# Fitting a nanobody to the helical face of an acylphosphatase

A surface that mixes charged and greasy side chains poses a chemical problem: a binder has to cover the hydrophobic parts without stranding the charges away from water or a polar partner. This site on a bacterial acylphosphatase is such a surface, with glutamates and lysines set among leucines and a tryptophan, mostly on helices.

The target sequence: MARKRVVTRVEGMVQGVYFRDYAQKEARGLDLSGWVRNRPDGTVEVVLEGEAEKVELMLAWLHTGSPQAEVKEVQVTEEQPLGDKTAFAIRYN

The starting nanobody: QVQLQESGGGLVQPGGSLRLSCAASGFTFSDSVMSWVRQAPGEGREWVSSILVDSGISYYADSVKGRFTIARDNVKNTLYLLMDSLKSDDTAVYYCARWSPKQYGGSWGQGTQVTVSS

The predicted pose of the binder on its target:
Amino acid sequence: MARKRVVTRVEGMVQGVYFRDYAQKEARGLDLSGWVRNRPDGTVEVVLEGEAEKVELMLAWLHTGSPQAEVKEVQVTEEQPLGDKTAFAIRYN
Amino acid sequence: QVQLQESGGGLVQPGGSLRLSCAASGFTFSDSVMSWVRQAPGEGREWVSSILVDSGISYYADSVKGRFTIARDNVKNTLYLLMDSLKSDDTAVYYCARWSPKQYGGSWGQGTQVTVSS
């Protein structure tokens, strides 16, 4: 039941392809907290916190992404868990 | 070099079964998260299933839950997808994929064709 928190940057053809909608569905299905948002540089930021095994499953999913995405790289930075228990959400800005 | 080679595809009638295999080499298989991903003609890629190393925890797309089973054999360095109750919507090229947190990268196989048709 170890908790894990990661901040990721997803690179490739990942905006305008419903990536955030699919990410929210998958992350909520894995009972993860965090968010997904588009970045101005064309990447997608995905922040995940929850059970370490569920975070690893979500990280594996991110390498596929949504059906129309072409994911080239997923950069991962581990952080200390914050105790976030809020539902995974799409953020705008 | 990482190599992933899928096999076991073919033509099957609706309601039938197939077992796909993915032979892996060039990396430490037991340390990787392994996945199946499929692509139907004219469609994007659809994630199907993933399996963790240590716990054997598996996760499935809603479209295949209860019909497909992912499994791994760390002695033979082989990933499997057992497909039951196949439907025409399962027709696709099926790819084996790996994610290695230790090497910060993923790899894809060449795919095996599954065709579900009467």
């Amino acid at each position: 039941m170890a908790r894990k928190r990661v901040v990721t940057r997803v690179e490739g053809m990942v905006q305008g392809v419903y990536f955030r909608d699919y990410a929210q569905k998958e992350a909520r299905g894995l009972d993860l907290s965090g968010w997904v948002r588009n970045r101005p540089d064309g990447t997608v930021e995905v922040v995940l916190e929850g059970e370490a095994e569920k975070v690893e499953l979500m990280l594996a999913w991110l390498h596929t992404g949504s059906p129309q995405a072409e994911v080239k790289e997923v950069q991962v930075t581990e952080e200390q868990p914050l105790g976030d228990k809020t539902a995974f959400a799409i953020r705008y800005n | 070099q990482v190599q992933l080679q899928e096999s076991g595809g073919g033509l099957v009638q609706p309601g039938g079964s197939l077992r796909l295999s993915c032979a892996a080499s060039g990396f430490t298989f037991s340390d990787s998260v392994m996945s199946w991903v499929r692509q139907a003609p004219g469609e994007g890629r659809e994630w199907v299933s993933s399996i963790l190393v240590d716990s054997g925890i598996s996760y499935y797309a809603d479209s295949v839950k209860g019909r497909f089973t992912i499994a791994r054999d760390n002695v033979k360095n082989t990933l499997y997808l057992l497909m039951d109750s196949l439907k025409s919507d399962d027709t696709a090229v099926y790819y084996c994929a790996r994610w290695s947190p230790k090497q910060y990268g993923g790899s894809w196989g060449q795919g095996t064709q599954v065709t579900v048709s009467s």

Numbering runs sequentially along each chain, not by an antibody scheme. All structures and binding changes here are computed predictions, not measurements.

At the start, the nanobody's framework places W47 against target W61 and T64, pairs D62 with target K25, and hydrogen bonds the backbone of R45 to that of target P67. The CDR2 and CDR3 loops supply the rest. Each variant is built on the best design so far, and only improvements carry forward.

## W99L

Binder W99, in CDR3, rests against target H63. There is reason to expect that replacing it with leucine makes binding much weaker. No reliable bound arrangement emerges, perhaps because leucine cannot supply tryptophan's broad, flat surface.

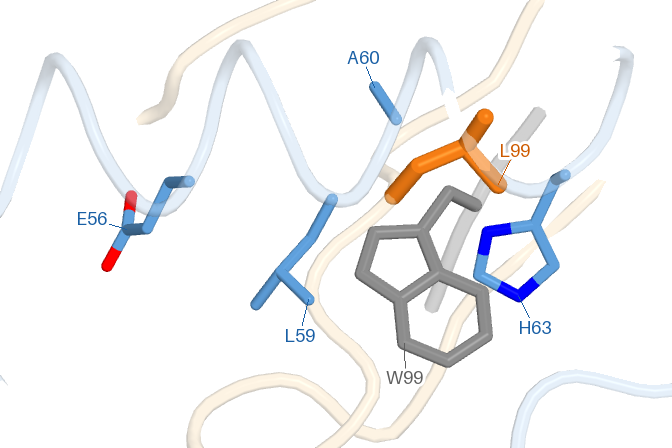
W99L, with the old side chain in gray, the new one in orange, and target E56, L59, A60 and H63 in blue. Only one of the repeated predictions is pictured each time, with dashes for its possible hydrogen bonds; the text counts only contacts that most of the models share.

## S50N

Binder S50, in CDR2, only grazes target L57 and A60. Carrying asparagine here, the nanobody is predicted to be severely impaired in binding. Its placement becomes uncertain, and the longer polar side chain may not fit.

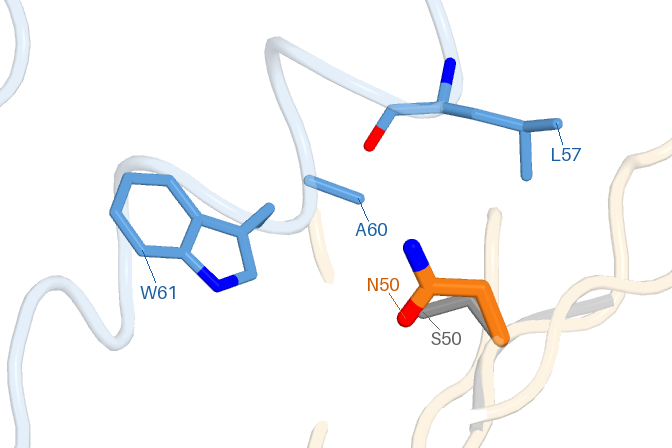
S50N laid onto the earlier design's pose, with target L57, A60 and W61.

## W99H

Histidine puts a smaller, more polar ring where binder W99 meets target H63. Modelled binding deteriorates sharply. There is no dependable complex to inspect, but this design may rely on the larger ring's packing.

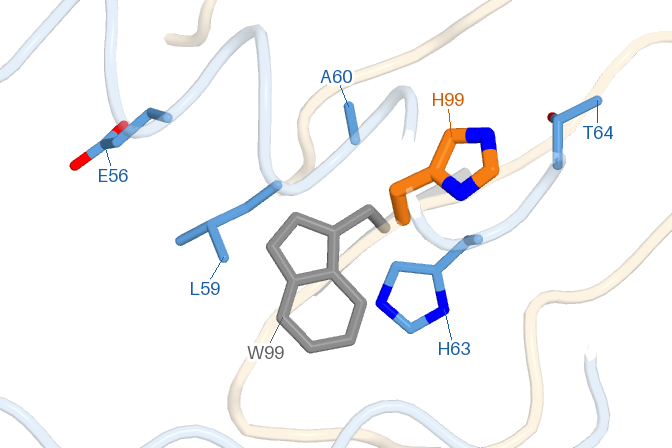
W99H beside target E56, L59, A60, H63 and T64.

## S50H

Binder S50, lightly touching target L57 and A60, becomes histidine. The mutation is expected to make binding much weaker. The nanobody cannot be placed with confidence, plausibly because a rigid ring needs more room than serine does.

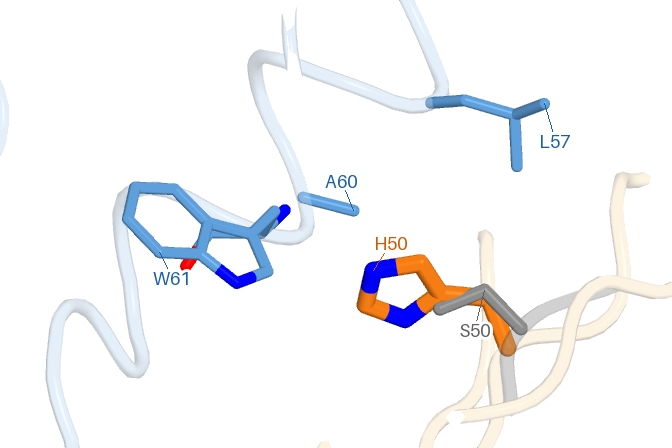
S50H near target L57, A60 and W61.

## W99F

Phenylalanine replaces binder W99 against target H63, offering one aromatic ring and no hydrogen bond donor. The variant is predicted to be impaired in binding, and its pose is uncertain. The loss is milder than with leucine or histidine, suggesting that a nonpolar ring partly stands in for tryptophan.

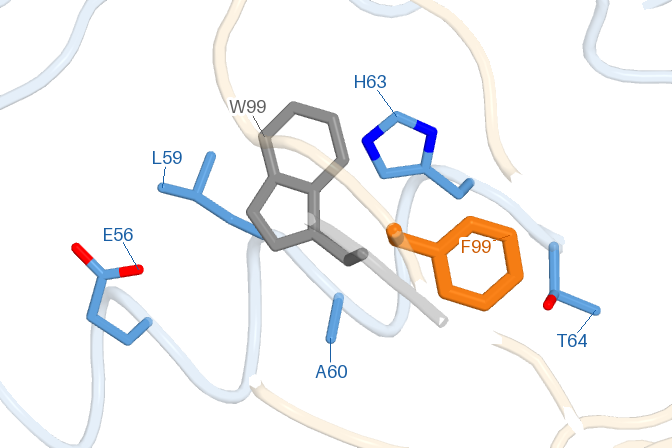
W99F with target E56, L59, A60, H63 and T64.

## S50D

Aspartate brings a negative charge to binder S50, which brushes target L57 and A60. Computed binding falls steeply, leaving no convincing complex. Besides adding bulk, a carboxylate would probably be costly to bury beside these nonpolar residues.

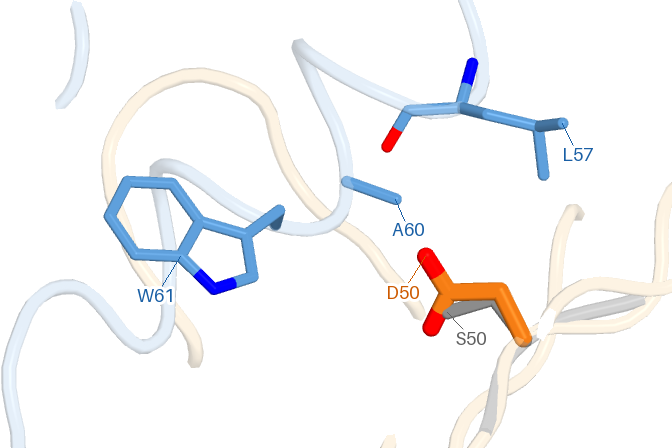
S50D overlaid on the earlier design's pose, with target L57, A60 and W61.

## L52N

Binder L52, in CDR2, lies against target E53 and L57. Changing it to asparagine is expected to weaken binding. The resulting pose is unreliable, but since the two side chains are fairly close in size, lost hydrophobic character is a likely cause.

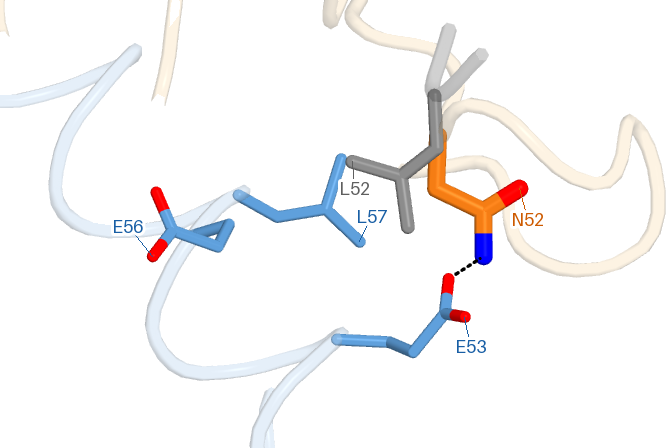
L52N beside target E53, E56 and L57.

## W99N

A small amide replaces the ring that binder W99 lays on target H63. With this mutation, the nanobody is predicted to bind far less well. It finds no clear position, consistent with asparagine replacing little of tryptophan's packing surface.

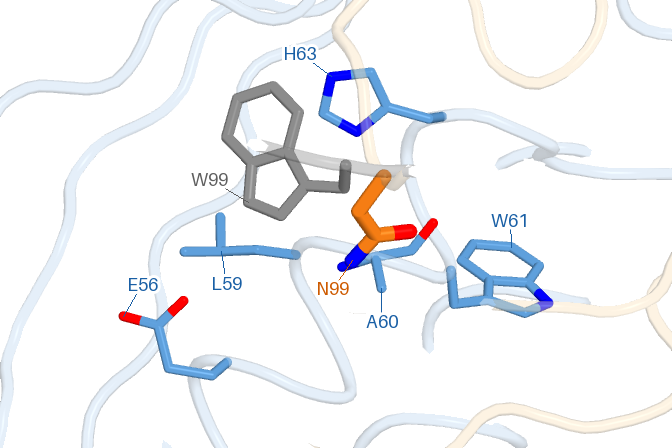
W99N laid onto the earlier design's pose, with target E56, L59, A60, W61 and H63.

## G105K

Binder G105, in CDR3, has no consistent contact with the target. After mutation to lysine, predicted binding improves greatly, making this the best design so far.

K105 lies against target E73. Its binder neighbor Y104 gains contact with target V74 and Q75, including a hydrogen bond between its backbone and that of V74. Lysine's charge may suit the nearby glutamate, although no salt bridge appears. Replacing a flexible glycine may also help the loop hold a useful shape.

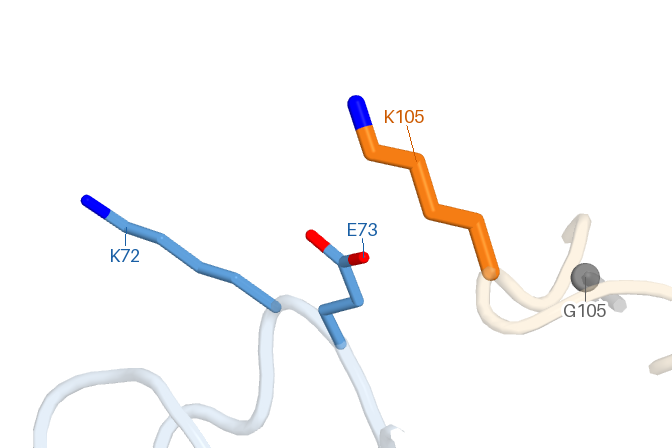
G105K with target K72 and E73.

## Y104R

Binder Y104 now lies along target E73, V74 and Q75, with its backbone bonded to V74. There is reason to expect that arginine here makes binding weaker.

R104 touches target V76 and forms a salt bridge with target E78, but also sits near the like charge of target K4. Binder I57 loses target E53, and binder K105 loses target E73. Repulsion and lost packing may together outweigh the salt bridge.

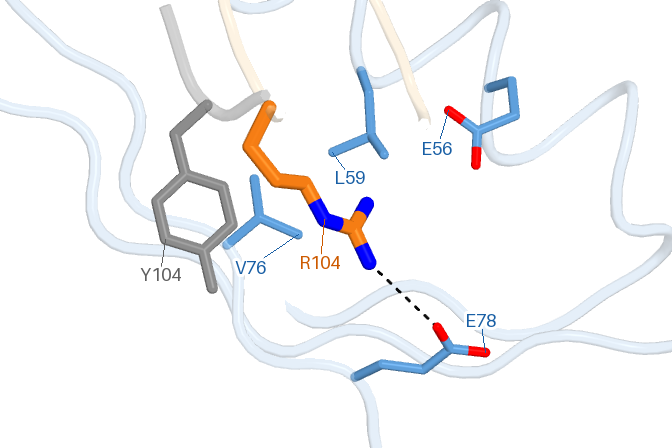
Y104R, with the old binder laid onto the new pose, beside target E56, L59, V76 and E78.

## Y59L

Binder Y59, in CDR2, spans target L30 and L57. Carrying leucine instead, the nanobody is predicted to bind less well than the best design so far.

The new side chain keeps only target L30. Contacts shift elsewhere too: binder V33 gains target A60, for example, while binder I57 loses target E53. Leucine may be too short to bridge both target leucines.

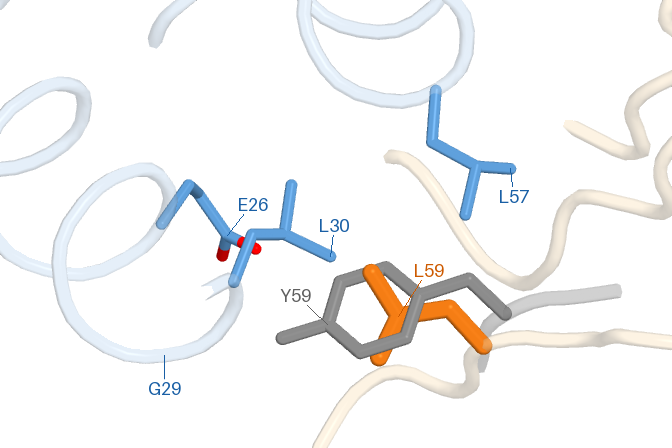
Y59L with target E26, G29, L30 and L57.

## Y59M

Methionine offers a flexible chain in place of binder Y59's ring on target L30 and L57. Modelled binding deteriorates. Again only the L30 contact survives, and binder Y104 loses its backbone bond to target V74. Hydrophobicity alone seems insufficient, pointing to a role for tyrosine's shape.

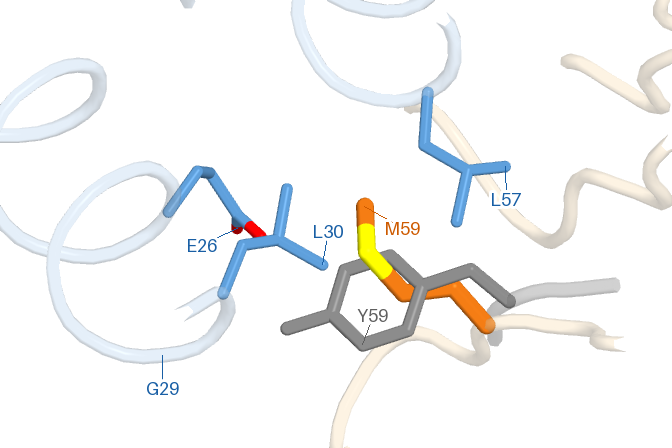
Y59M with target E26, G29, L30 and L57.

## K105H

Binder K105, which leans on target E73, becomes histidine. This is expected to weaken binding. H105 only skims target H63, and binder Y104 also loses target E73. A shorter, mostly neutral side chain is probably a poorer partner for that glutamate.

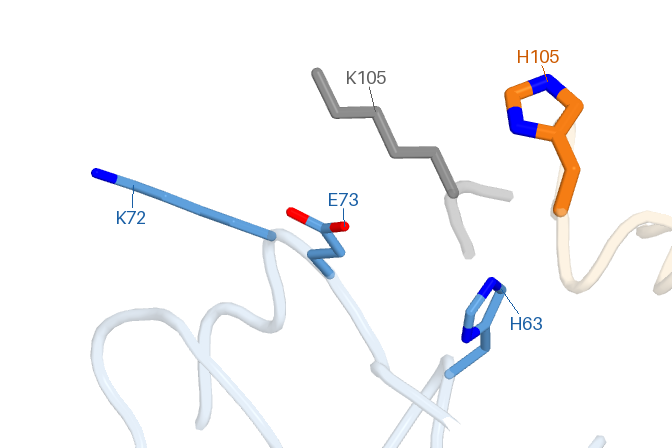
K105H near target H63, K72 and E73.

## S50E

Glutamate replaces binder S50, at the fringe of target L57 and A60. The variant is predicted to be badly impaired in binding.

E50 does press against target L57, but binder L52 loses target E56 and binder I57 loses target E53, amid other gains and losses. Every larger residue tried here fares poorly, charged or not, which suggests that space is limited.

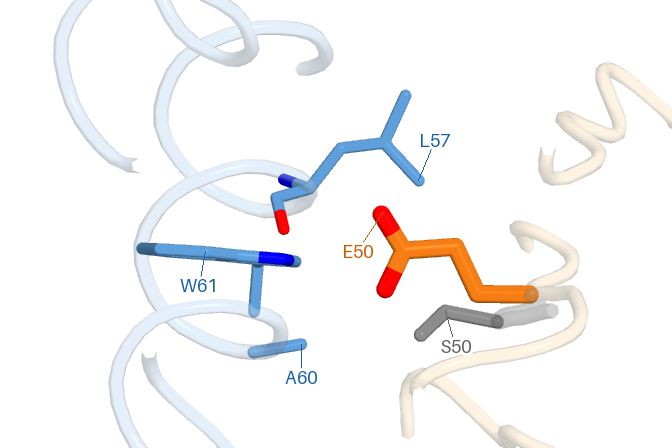
S50E beside target L57, A60 and W61.

## P101L

Binder P101, in CDR3, makes only glancing contact with target E56. With leucine in its place, computed binding improves, and P101L joins G105K in the best design so far.

L101 settles against target E56, binder V33 meets target A60, and binder W99 reaches target V74 and V76. In exchange, binder Y104 gives up target E73 and V74, backbone bond included. Leucine probably covers the nonpolar stem of the glutamate, and removing proline may let the loop adjust.

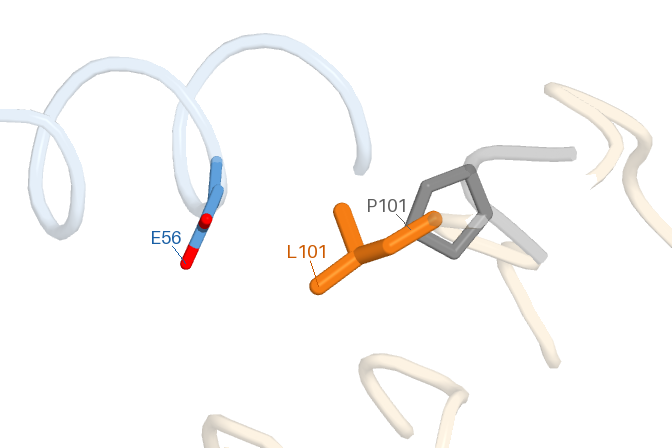
P101L with target E56.

## G106M

Binder G106, also in CDR3, scarcely reaches target H63. There is reason to expect that methionine here makes binding stronger, so this variant becomes the best design so far.

M106 lies against the histidine, plausibly filling space that glycine leaves empty. Binder V33 adds target E56 and L57, and binder S55 hydrogen bonds to target E53. Some contacts go, including binder V37 with target T64 and the backbone bond between binder R45 and target P67, so the benefit may involve a wider shift in fit.

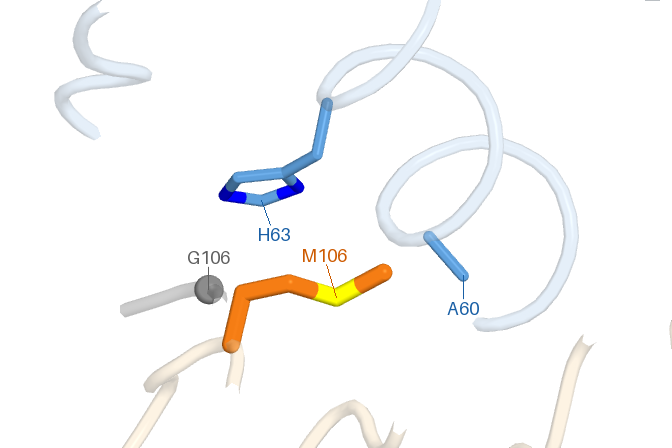
G106M beside target A60 and H63.

## W99H with the altered CDR3

Binder W99 now hydrogen bonds to target E56 and sits against target L59, A60 and H63. Carrying histidine here, the nanobody is predicted to be essentially unchanged in binding, and tryptophan stays.

H99 keeps the same packing partners and hydrogen bonds to target H63 instead, while binder Y104 loses its hold on target E56. The same mutation is very costly in the starting design. The altered loop seems to spread the load, leaving less riding on one ring.

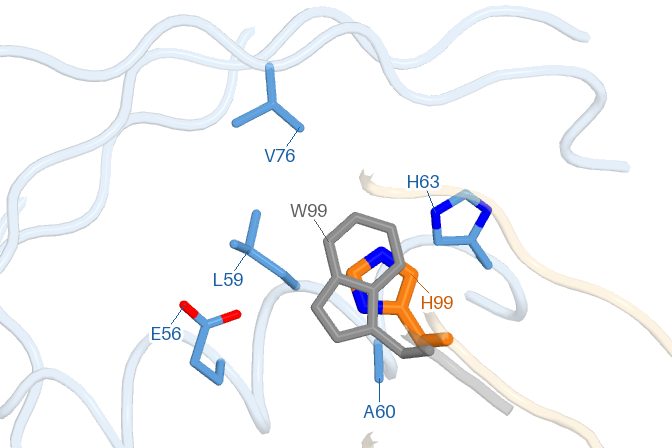
W99H with target E56, L59, A60, H63 and V76.

## S35Y

Binder S35, in CDR1, just brushes target A60. After mutation to tyrosine, predicted binding deteriorates severely. No trustworthy pose remains, and a likely explanation is that the large ring has no room between the proteins.

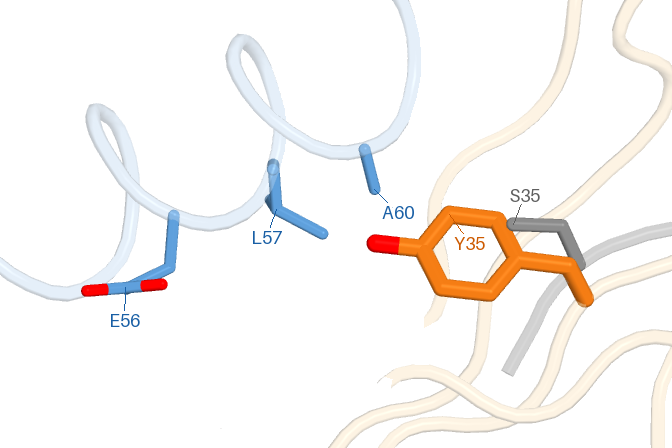
S35Y near target E56, L57 and A60.

## S55A

Alanine removes the hydroxyl from binder S55, the CDR2 residue that hydrogen bonds to target E53. The mutation is expected to make binding weaker.

A55 has no lasting target contact. Binder L52 gains target L57, but binder Y104 loses target E56. The serine's hydrogen bond probably contributes, though these other shifts may matter too.

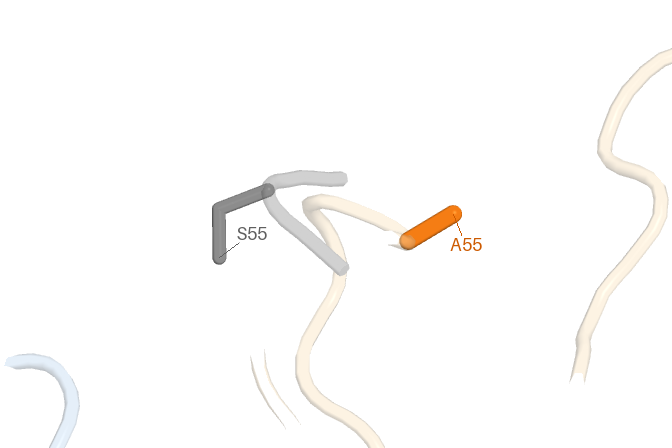
S55A, with the old binder laid onto the new pose and no target residue close enough to draw.

## The final design

The best design overall carries P101L, G105K and G106M, all in CDR3, and is predicted to bind far better than the start.

Its sequence: QVQLQESGGGLVQPGGSLRLSCAASGFTFSDSVMSWVRQAPGEGREWVSSILVDSGISYYADSVKGRFTIARDNVKNTLYLLMDSLKSDDTAVYYCARWSLKQYKMSWGQGTQVTVSS

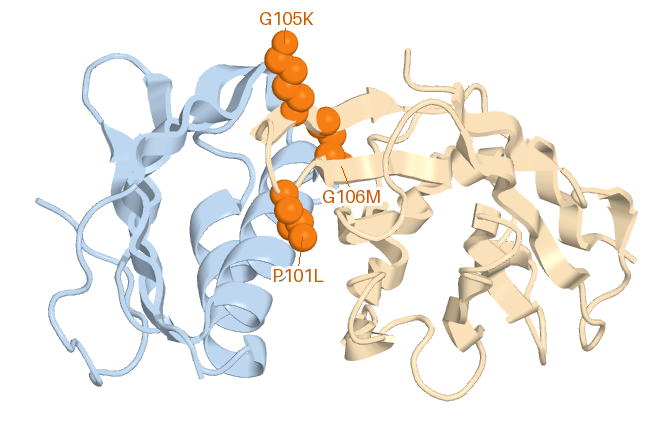
The whole final complex, with the target in pale blue, the binder in pale orange, and side chains that differ from the start as orange spheres.

## What this target wants from a binder

The predictions favor a CDR3 with substantial side chains covering the target helix: leucine at 101 against target E56, methionine at 106 against target H63, and a ring at 99 over target L59, A60 and H63. Tryptophan is the safest ring, with histidine matching it only in the altered loop.

Tyrosine is preferred to arginine at binder position 104, where it ends up hydrogen bonding to target K4 and E56 and touching target V76. Lysine is favored at 105, although it has no steady contact in the final model to explain a continuing role.

Elsewhere, the modelled interface rests on binder Y59 against target L30, and on hydrophobic L52 and I57 and hydrogen bonding S55 around target E53. Binder V33, W47 and D62 also make contacts, but no variant tests them.

The predictions argue against enlarging binder S50 or putting a bulky ring at S35, both close to target A60. They also disfavor a polar amide at 52 and nonaromatic replacements at 59 or 99. The favored binder keeps small residues where the helix comes close and uses larger, mostly nonpolar ones where CDR3 has room to reach it.